User: The target is macrophage mannose receptor 1-like from Protacanthopterygii, possibly a single domain.

Target sequence: MTTTMITVLMLFFQTTLGAPQTDGPFNLFNAESGIRQELARWVSGGRLYDTNNRKCAGVSGKTEGSTLVYSDCDEKSDLQQWQCSNNTLLTLKGQTLYLHINDNNDLVLSRDTGPRSRWIISGTTDGPCSRTHRGYI

Starting antibody Fv: VH: EVHLLESGGNLVQPGGSLRLSCAASGFTFSSSAMSWVRQAPGKGLEWVSGVGHKPTFKDYADAVKGRFTITRDNSKNTLYLQMNSLRAEDTAIYYCAKDLYPYTPSAIDSWGQGTLVTVSS VL: DIQMTQSPSSLSASVGDRVTITCQASQDIGSQLAWYQQKPGKAPELRIYDASKLHTGVPSRFSGSGSGTDFTFTISSLQPEDIATYYCQQYLSYTPTFGPGTKVDIK

Backbone model:
Amino acid sequence: MTTTMITVLMLFFQTTLGAPQTDGPFNLFNAESGIRQELARWVSGGRLYDTNNRKCAGVSGKTEGSTLVYSDCDEKSDLQQWQCSNNTLLTLKGQTLYLHINDNNDLVLSRDTGPRSRWIISGTTDGPCSRTHRGYI
Amino acid sequence: EVHLLESGGNLVQPGGSLRLSCAASGFTFSSSAMSWVRQAPGKGLEWVSGVGHKPTFKDYADAVKGRFTITRDNSKNTLYLQMNSLRAEDTAIYYCAKDLYPYTPSAIDSWGQGTLVTVSS
Amino acid sequence: DIQMTQSPSSLSASVGDRVTITCQASQDIGSQLAWYQQKPGKAPELRIYDASKLHTGVPSRFSGSGSGTDFTFTISSLQPEDIATYYCQQYLSYTPTFGPGTKVDIK
Repeated sequence: MTTTMITVLMLFFQTTLGAPQTDGPFNLFNAESGIRQELARWVSGGRLYDTNNRKCAGVSGKTEGSTLVYSDCDEKSDLQQWQCSNNTLLTLKGQTLYLHINDNNDLVLSRDTGPRSRWIISGTTDGPCSRTHRGYI
Repeated sequence: EVHLLESGGNLVQPGGSLRLSCAASGFTFSSSAMSWVRQAPGKGLEWVSGVGHKPTFKDYADAVKGRFTITRDNSKNTLYLQMNSLRAEDTAIYYCAKDLYPYTPSAIDSWGQGTLVTVSS
Repeated sequence: DIQMTQSPSSLSASVGDRVTITCQASQDIGSQLAWYQQKPGKAPELRIYDASKLHTGVPSRFSGSGSGTDFTFTISSLQPEDIATYYCQQYLSYTPTFGPGTKVDIK
């Protein structure tokens, strides 16, 4: 019993915590608005790194309408921690707020899960979360 | 079966204009991204321009930006390339191309036979 | 722009030979790379997409591999109908670019 439980836990632990996969950079595209975010990649702690700026994507606050801002990457900042929802939604961790393109084409947090909150990787039909699910954020 | 048929290639003088058309069938045109790719005689392939599933999502190679305009008419299943201020280096076979993925430029899964544009004095 | 290079520029091989062509991108493009075959006087045809996926109807002797900046296209057993120029293409950027091509001939 005890040995079998340890073995099962070790195997389960290995399969769920397998080595992180690093997918190369990707370009985000919102198919409704045409708005683009170039050369992003996932880094530890659910942070989205902009390779052009060498900064992490975060938000000005945790409320609807808070703006996307790029700041020095900080693994302790809960304003830079994203969680995947439904493959194409970028959710601020612990909130029901998603990265969204509003009618003025500004990048903001919104409760809206419609087309202006749905992101894809350019040159594919995949969402940005397809890269994080295999890499363990 | 995907079918792409280009037309409008001609001999034109430098500084002139030309409009290419591509009639498309065998797929849902309005849900597809489309591209123009050219090939100068004896040379390699050069991507020229693309348009996403929405007619306003357009991209251009630097060499043609400001001179060429890509458009699509989804009601006629037709892709267009308006070429202005033509130069000798624009001489090429122009291929109509269907992109594999619908939103942005991608791999090209279907090609037309091409139409020849010659820019010469 | 992302520059693509190919090696060799041309090659000759015998029927049944294994043929390998390489393609290099000027920056990391992940797996967003395609390979095309263009026979003389014809339009190009897609062979490989997403670096390693075989396009529908393409013979299994064709394959692709690589990610990042270095990519390989292989014909496991060259056939007479494989005489063509082969091009790689990146589509990471919104302005895709092609390699200069590799001409493959039969000895």

Model: Every structure here is modeled, and every verdict on binding is a prediction from a computed interface score, not a measurement.

User: Numbering each chain sequentially, with H: and L: for the heavy and light chains and no prefix for the target, what does H:p.Thr104Leu do?

Model: Computed binding goes down sharply. In CDR-H3, H:Thr104 rests against Phe29 and Ser122 and hydrogen-bonds to Ser122 and the Gly123 backbone. With leucine, the model finds no reliable placement, probably because it lacks the hydroxyl and needs more room. The starting Fv remains the working design.

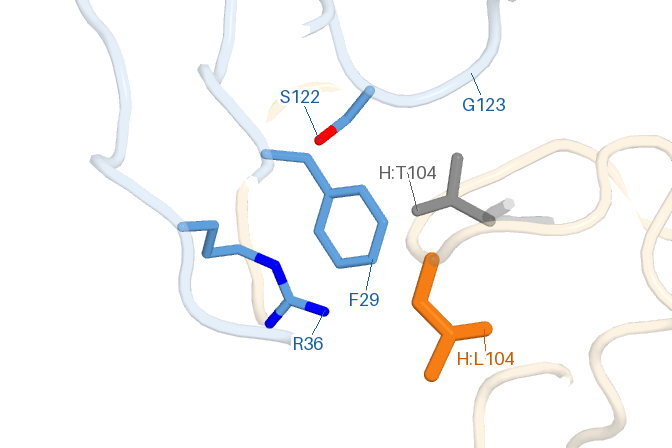
H:p.Thr104Leu, with the old side chain gray, the new one orange, and target residues Phe29, Arg36, Ser122 and Gly123 blue. Only one of the repeated predictions is pictured each time, with dashes for its possible hydrogen bonds; a bond that most other predictions lack is treated as absent in the text.

User: What about L:p.Tyr94Lys in CDR-L3?

Model: This variant is far less likely to bind, by the model. L:Tyr94 contacts Asn27, Phe29, Arg36 and Ser122 and hydrogen-bonds to the Leu28 backbone. Lysine yields no dependable complex, plausibly because it replaces a broad ring with a flexible, positively charged chain near Arg36.

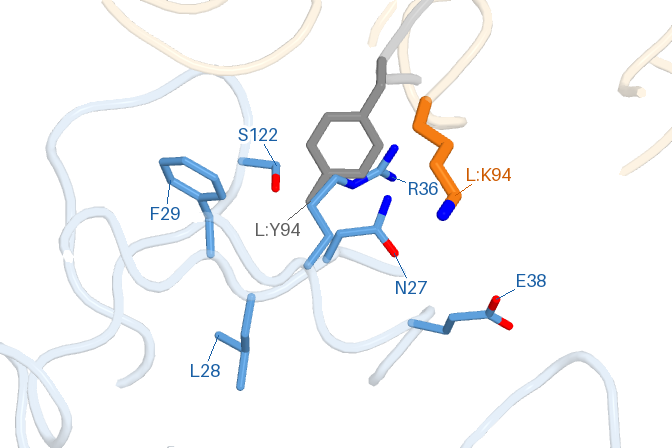
L:p.Tyr94Lys beside target Asn27, Leu28, Phe29 and Arg36.

User: And L:p.Gln32Asn in CDR-L1?

Model: It is predicted to destabilize the complex severely. L:Gln32 hydrogen-bonds to the Ser122 backbone. Asparagine keeps the amide but is one carbon shorter, so it may fail to reach, although the variant's placement is too uncertain to confirm this.

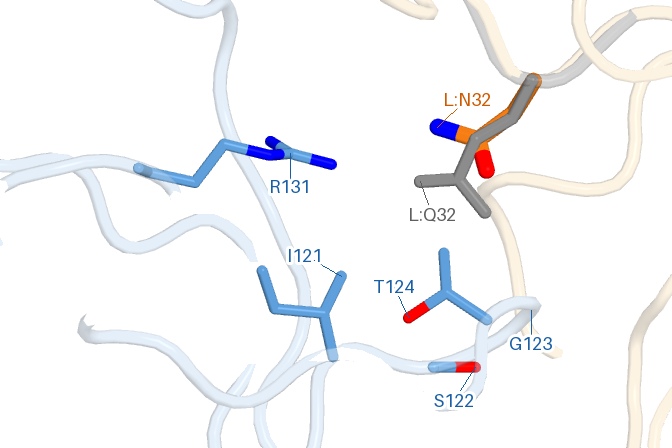
L:p.Gln32Asn, laid onto the earlier pose, with target Ile121, Ser122 and Arg131.

User: How does L:p.Tyr94Leu fare?

Model: It is far inferior by the score. The tyrosine's contacts around Phe29 give way to no trustworthy arrangement. Leucine is hydrophobic but branched rather than flat, which suggests that hydrophobicity alone is insufficient here.

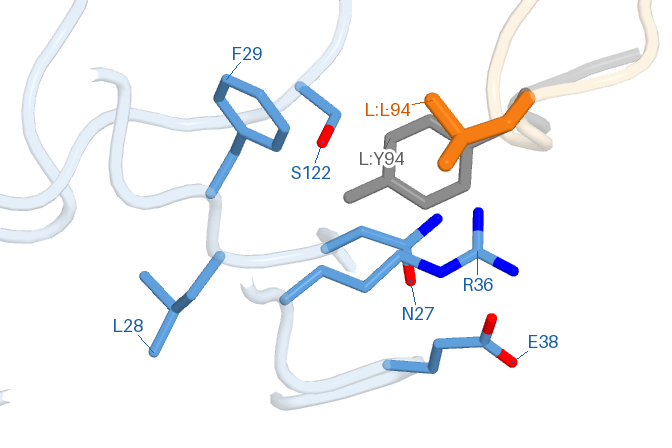
L:p.Tyr94Leu with target Asn27, Phe29, Arg36 and Ser122.

User: What happens with L:p.Tyr94Phe?

Model: Computed binding goes up, and this becomes the working design. Phenylalanine loses the hydrogen bond to Leu28, but keeps the contacts with Asn27, Phe29, Arg36 and Ser122 and adds Glu38. Considering lysine and leucine too, the aromatic ring appears to be what matters. The hydroxyl may cost more to strip of water than its hydrogen bond repays.

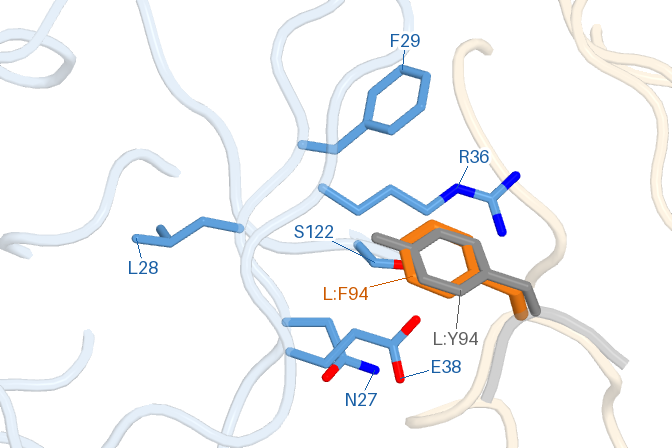
L:p.Tyr94Phe among target Asn27, Leu28, Phe29, Arg36, Glu38 and Ser122.

User: And L:p.Phe94Glu?

Model: The substitution is computed to be highly unfavorable, so phenylalanine stays. Glutamate could in principle pair with Arg36, but no credible complex emerges. Losing the ring against Phe29 and bringing negative charge near Glu38 are likely causes.

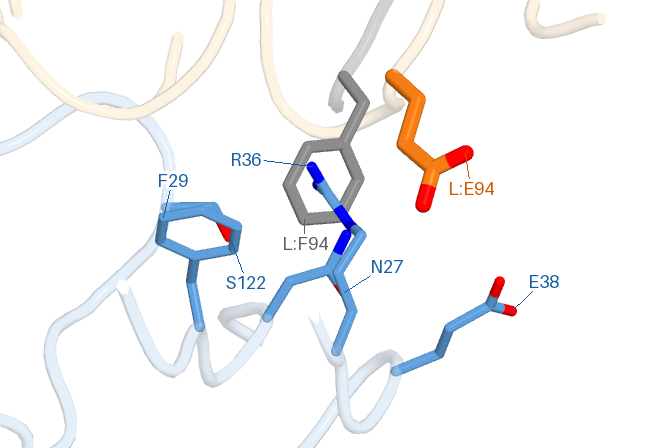
L:p.Phe94Glu near target Phe29, Arg36 and Glu38.

User: What does L:p.Gln32His do?

Model: Computed binding drops steeply. In the working design, L:Gln32 hydrogen-bonds to Arg131 as well as the Ser122 backbone. Histidine makes neither bond and only grazes Pro25, Ile121, Ser122 and Thr124. Together with the asparagine result, this suggests that the site needs both glutamine's reach and its amide.

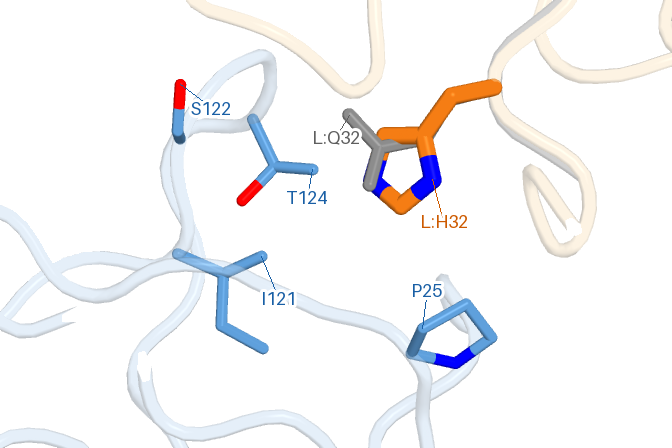
L:p.Gln32His, with the old binder laid onto the new pose, beside target Pro25, Ile121, Ser122 and Thr124.

User: How about L:p.Gly30Ser, in the same loop?

Model: It is superior by the score and joins the working design. Glycine makes a backbone-to-backbone hydrogen bond with Asp23, whereas serine just brushes Pro25 and Arg131. These contacts do not explain the gain, though serine might restrain the loop's flexibility.

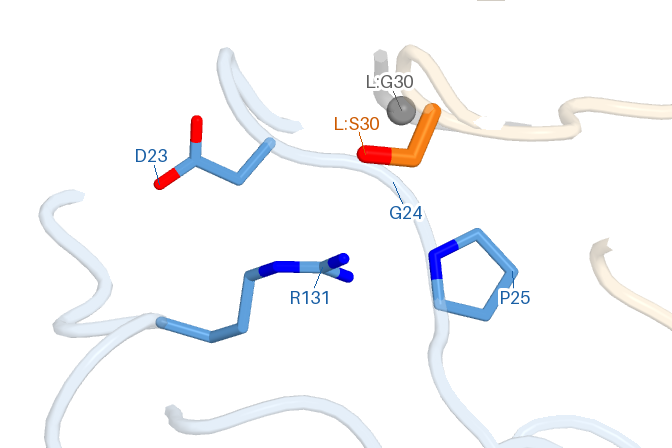
L:p.Gly30Ser with target Asp23, Gly24, Pro25 and Arg131.

User: What comes of L:p.Leu92Phe in CDR-L3?

Model: Computed binding is about the same, so the working design keeps leucine. Both residues contact Pro25 and hydrogen-bond through their backbone to Asn27. The larger ring also lies against Phe26, Asn27 and Leu39, while H:Ser106 loses its contact with Gly123. The gain and loss may offset each other.

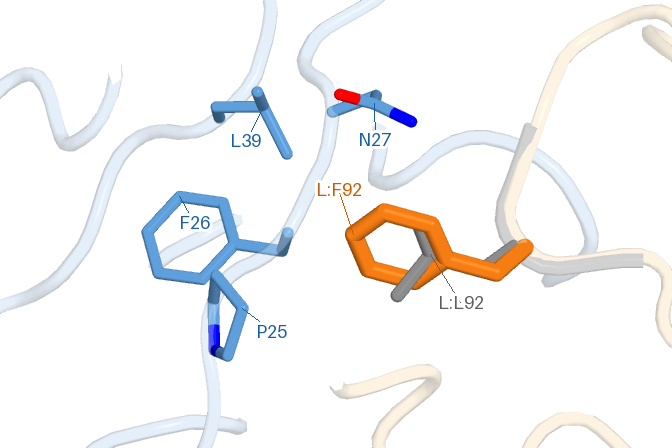
L:p.Leu92Phe beside target Pro25, Phe26, Asn27 and Leu39.

User: And H:p.Tyr101Trp in CDR-H3?

Model: It is roughly level by the score and is not kept. H:Tyr101 lies along Gly123, Thr124 and Thr125. Tryptophan retains only the threonine contacts, so the bigger ring brings no evident benefit.

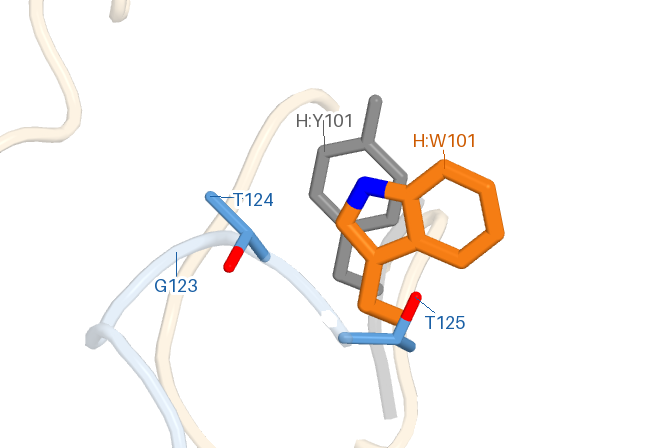
H:p.Tyr101Trp with target Gly123, Thr124 and Thr125.

User: What about H:p.Tyr101His?

Model: The variant is about as likely to bind, by the model, and tyrosine stays. Histidine touches the same stretch from Gly123 to Thr125. This position seems to accept aromatic rings of differing size and polarity.

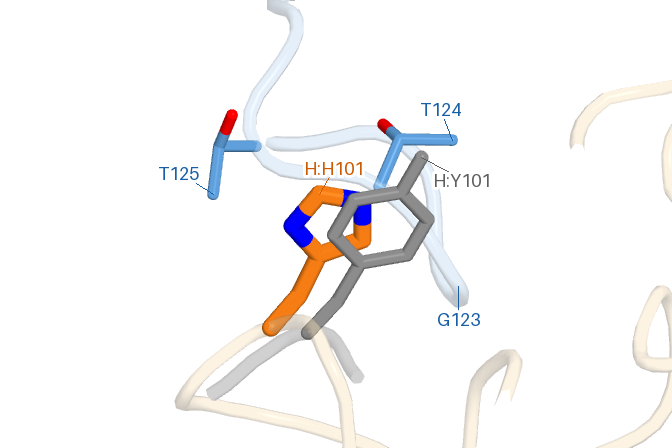
H:p.Tyr101His alongside target Gly123, Thr124 and Thr125.

User: What happens when H:p.Ser31Asp, H:p.His53Asn and L:p.Leu92Phe are combined?

Model: Together they are predicted to stabilize the complex greatly, and all three enter the working design. In CDR-H1, neither H:Ser31 nor H:Asp31 makes a persistent target contact. In CDR-H2, H:His53 touches Ala31, while H:Asn53 has no lasting partner. L:Phe92 keeps leucine's contacts and again adds packing with Phe26, Asn27 and Leu39.

Other CDR-H2 contacts shift. H:Lys54 gains contact with Ala31 and loses its hydrogen bond to the Glu32 backbone. H:Thr56 now hydrogen-bonds to the Ala31 backbone and touches Ser33, while H:Phe57 releases both residues. The loop may be settling into a better fit, but no single substitution can take the credit: L:p.Leu92Phe alone is neutral, and neither heavy-chain change appears separately.

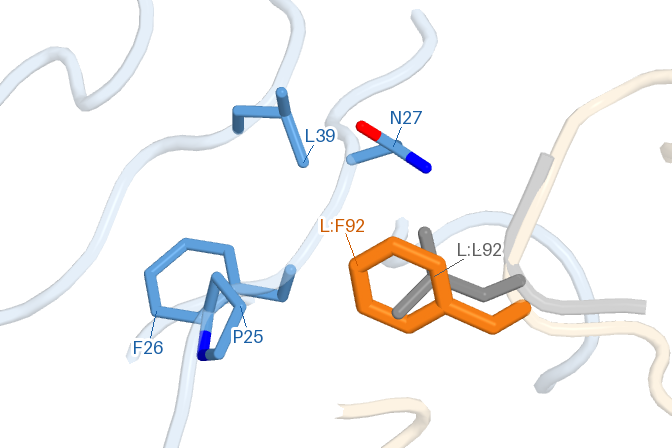
L:p.Leu92Phe in the combined variant, with target Pro25, Phe26, Asn27 and Leu39.

User: How does H:p.Pro105Ala in CDR-H3 fare?

Model: It is computed to be strongly unfavorable, so proline stays. H:Pro105 only skims Gly123, yet alanine leaves the antibody without a reliable docking position. Direct contact hardly accounts for this. Proline's rigid backbone may hold neighboring H:Tyr103 and H:Thr104 in place.

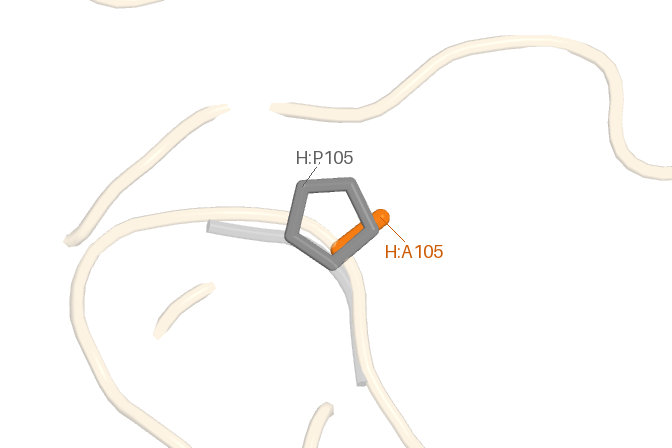
H:p.Pro105Ala, laid onto the earlier pose, with no target residue near enough to draw.

User: And H:p.Ser106Ala, next to it?

Model: Computed binding is essentially unchanged, and serine is retained. Both residues sit against Gly123, so the hydroxyl appears dispensable.

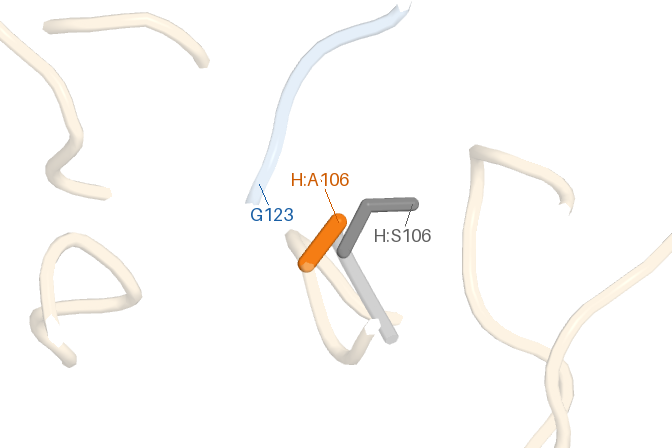
H:p.Ser106Ala beside target Gly123.

User: Which design is best overall?

Model: The one carrying H:p.Ser31Asp, H:p.His53Asn, L:p.Gly30Ser, L:p.Leu92Phe and L:p.Tyr94Phe. It is far superior to the start by the score, and its interface is predicted with confidence.

Final Fv: VH: EVHLLESGGNLVQPGGSLRLSCAASGFTFSDSAMSWVRQAPGKGLEWVSGVGNKPTFKDYADAVKGRFTITRDNSKNTLYLQMNSLRAEDTAIYYCAKDLYPYTPSAIDSWGQGTLVTVSS VL: DIQMTQSPSSLSASVGDRVTITCQASQDISSQLAWYQQKPGKAPELRIYDASKLHTGVPSRFSGSGSGTDFTFTISSLQPEDIATYYCQQYFSFTPTFGPGTKVDIK

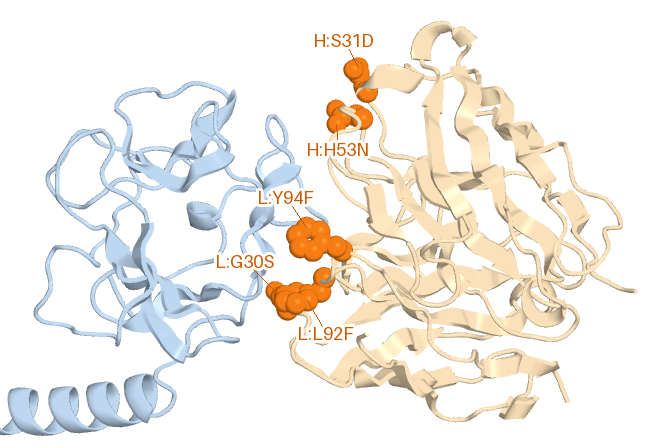
The whole final complex, with the target pale blue, the binder pale orange and side chains that differ from the start as orange spheres.

User: What does this target want from a binder?

Model: The predictions favor aromatic side chains around target Phe29, supplied by H:Phe57, H:Tyr103 and L:Phe94. At that light-chain position, phenylalanine outranks tyrosine, and leucine, lysine and glutamate are to be avoided. Around Ser122 and Gly123, they favor closely fitted hydrogen-bonding groups, H:Thr104 and L:Gln32, with H:Pro105 probably supporting the heavy-chain loop. Every replacement tried at those three positions sharply lowers computed binding.

The modeled interface also retains salt bridges from H:Lys54 to Glu32 and H:Asp59 to Arg36, though no variant tests them. There is more freedom at H:Tyr101, which accepts other rings, and H:Ser106, which accepts alanine. The predictions also favor L:Ser30, and H:Asp31, H:Asn53 and L:Phe92 as a set, while a larger side chain alone at L:92 or H:101 offers no computed advantage.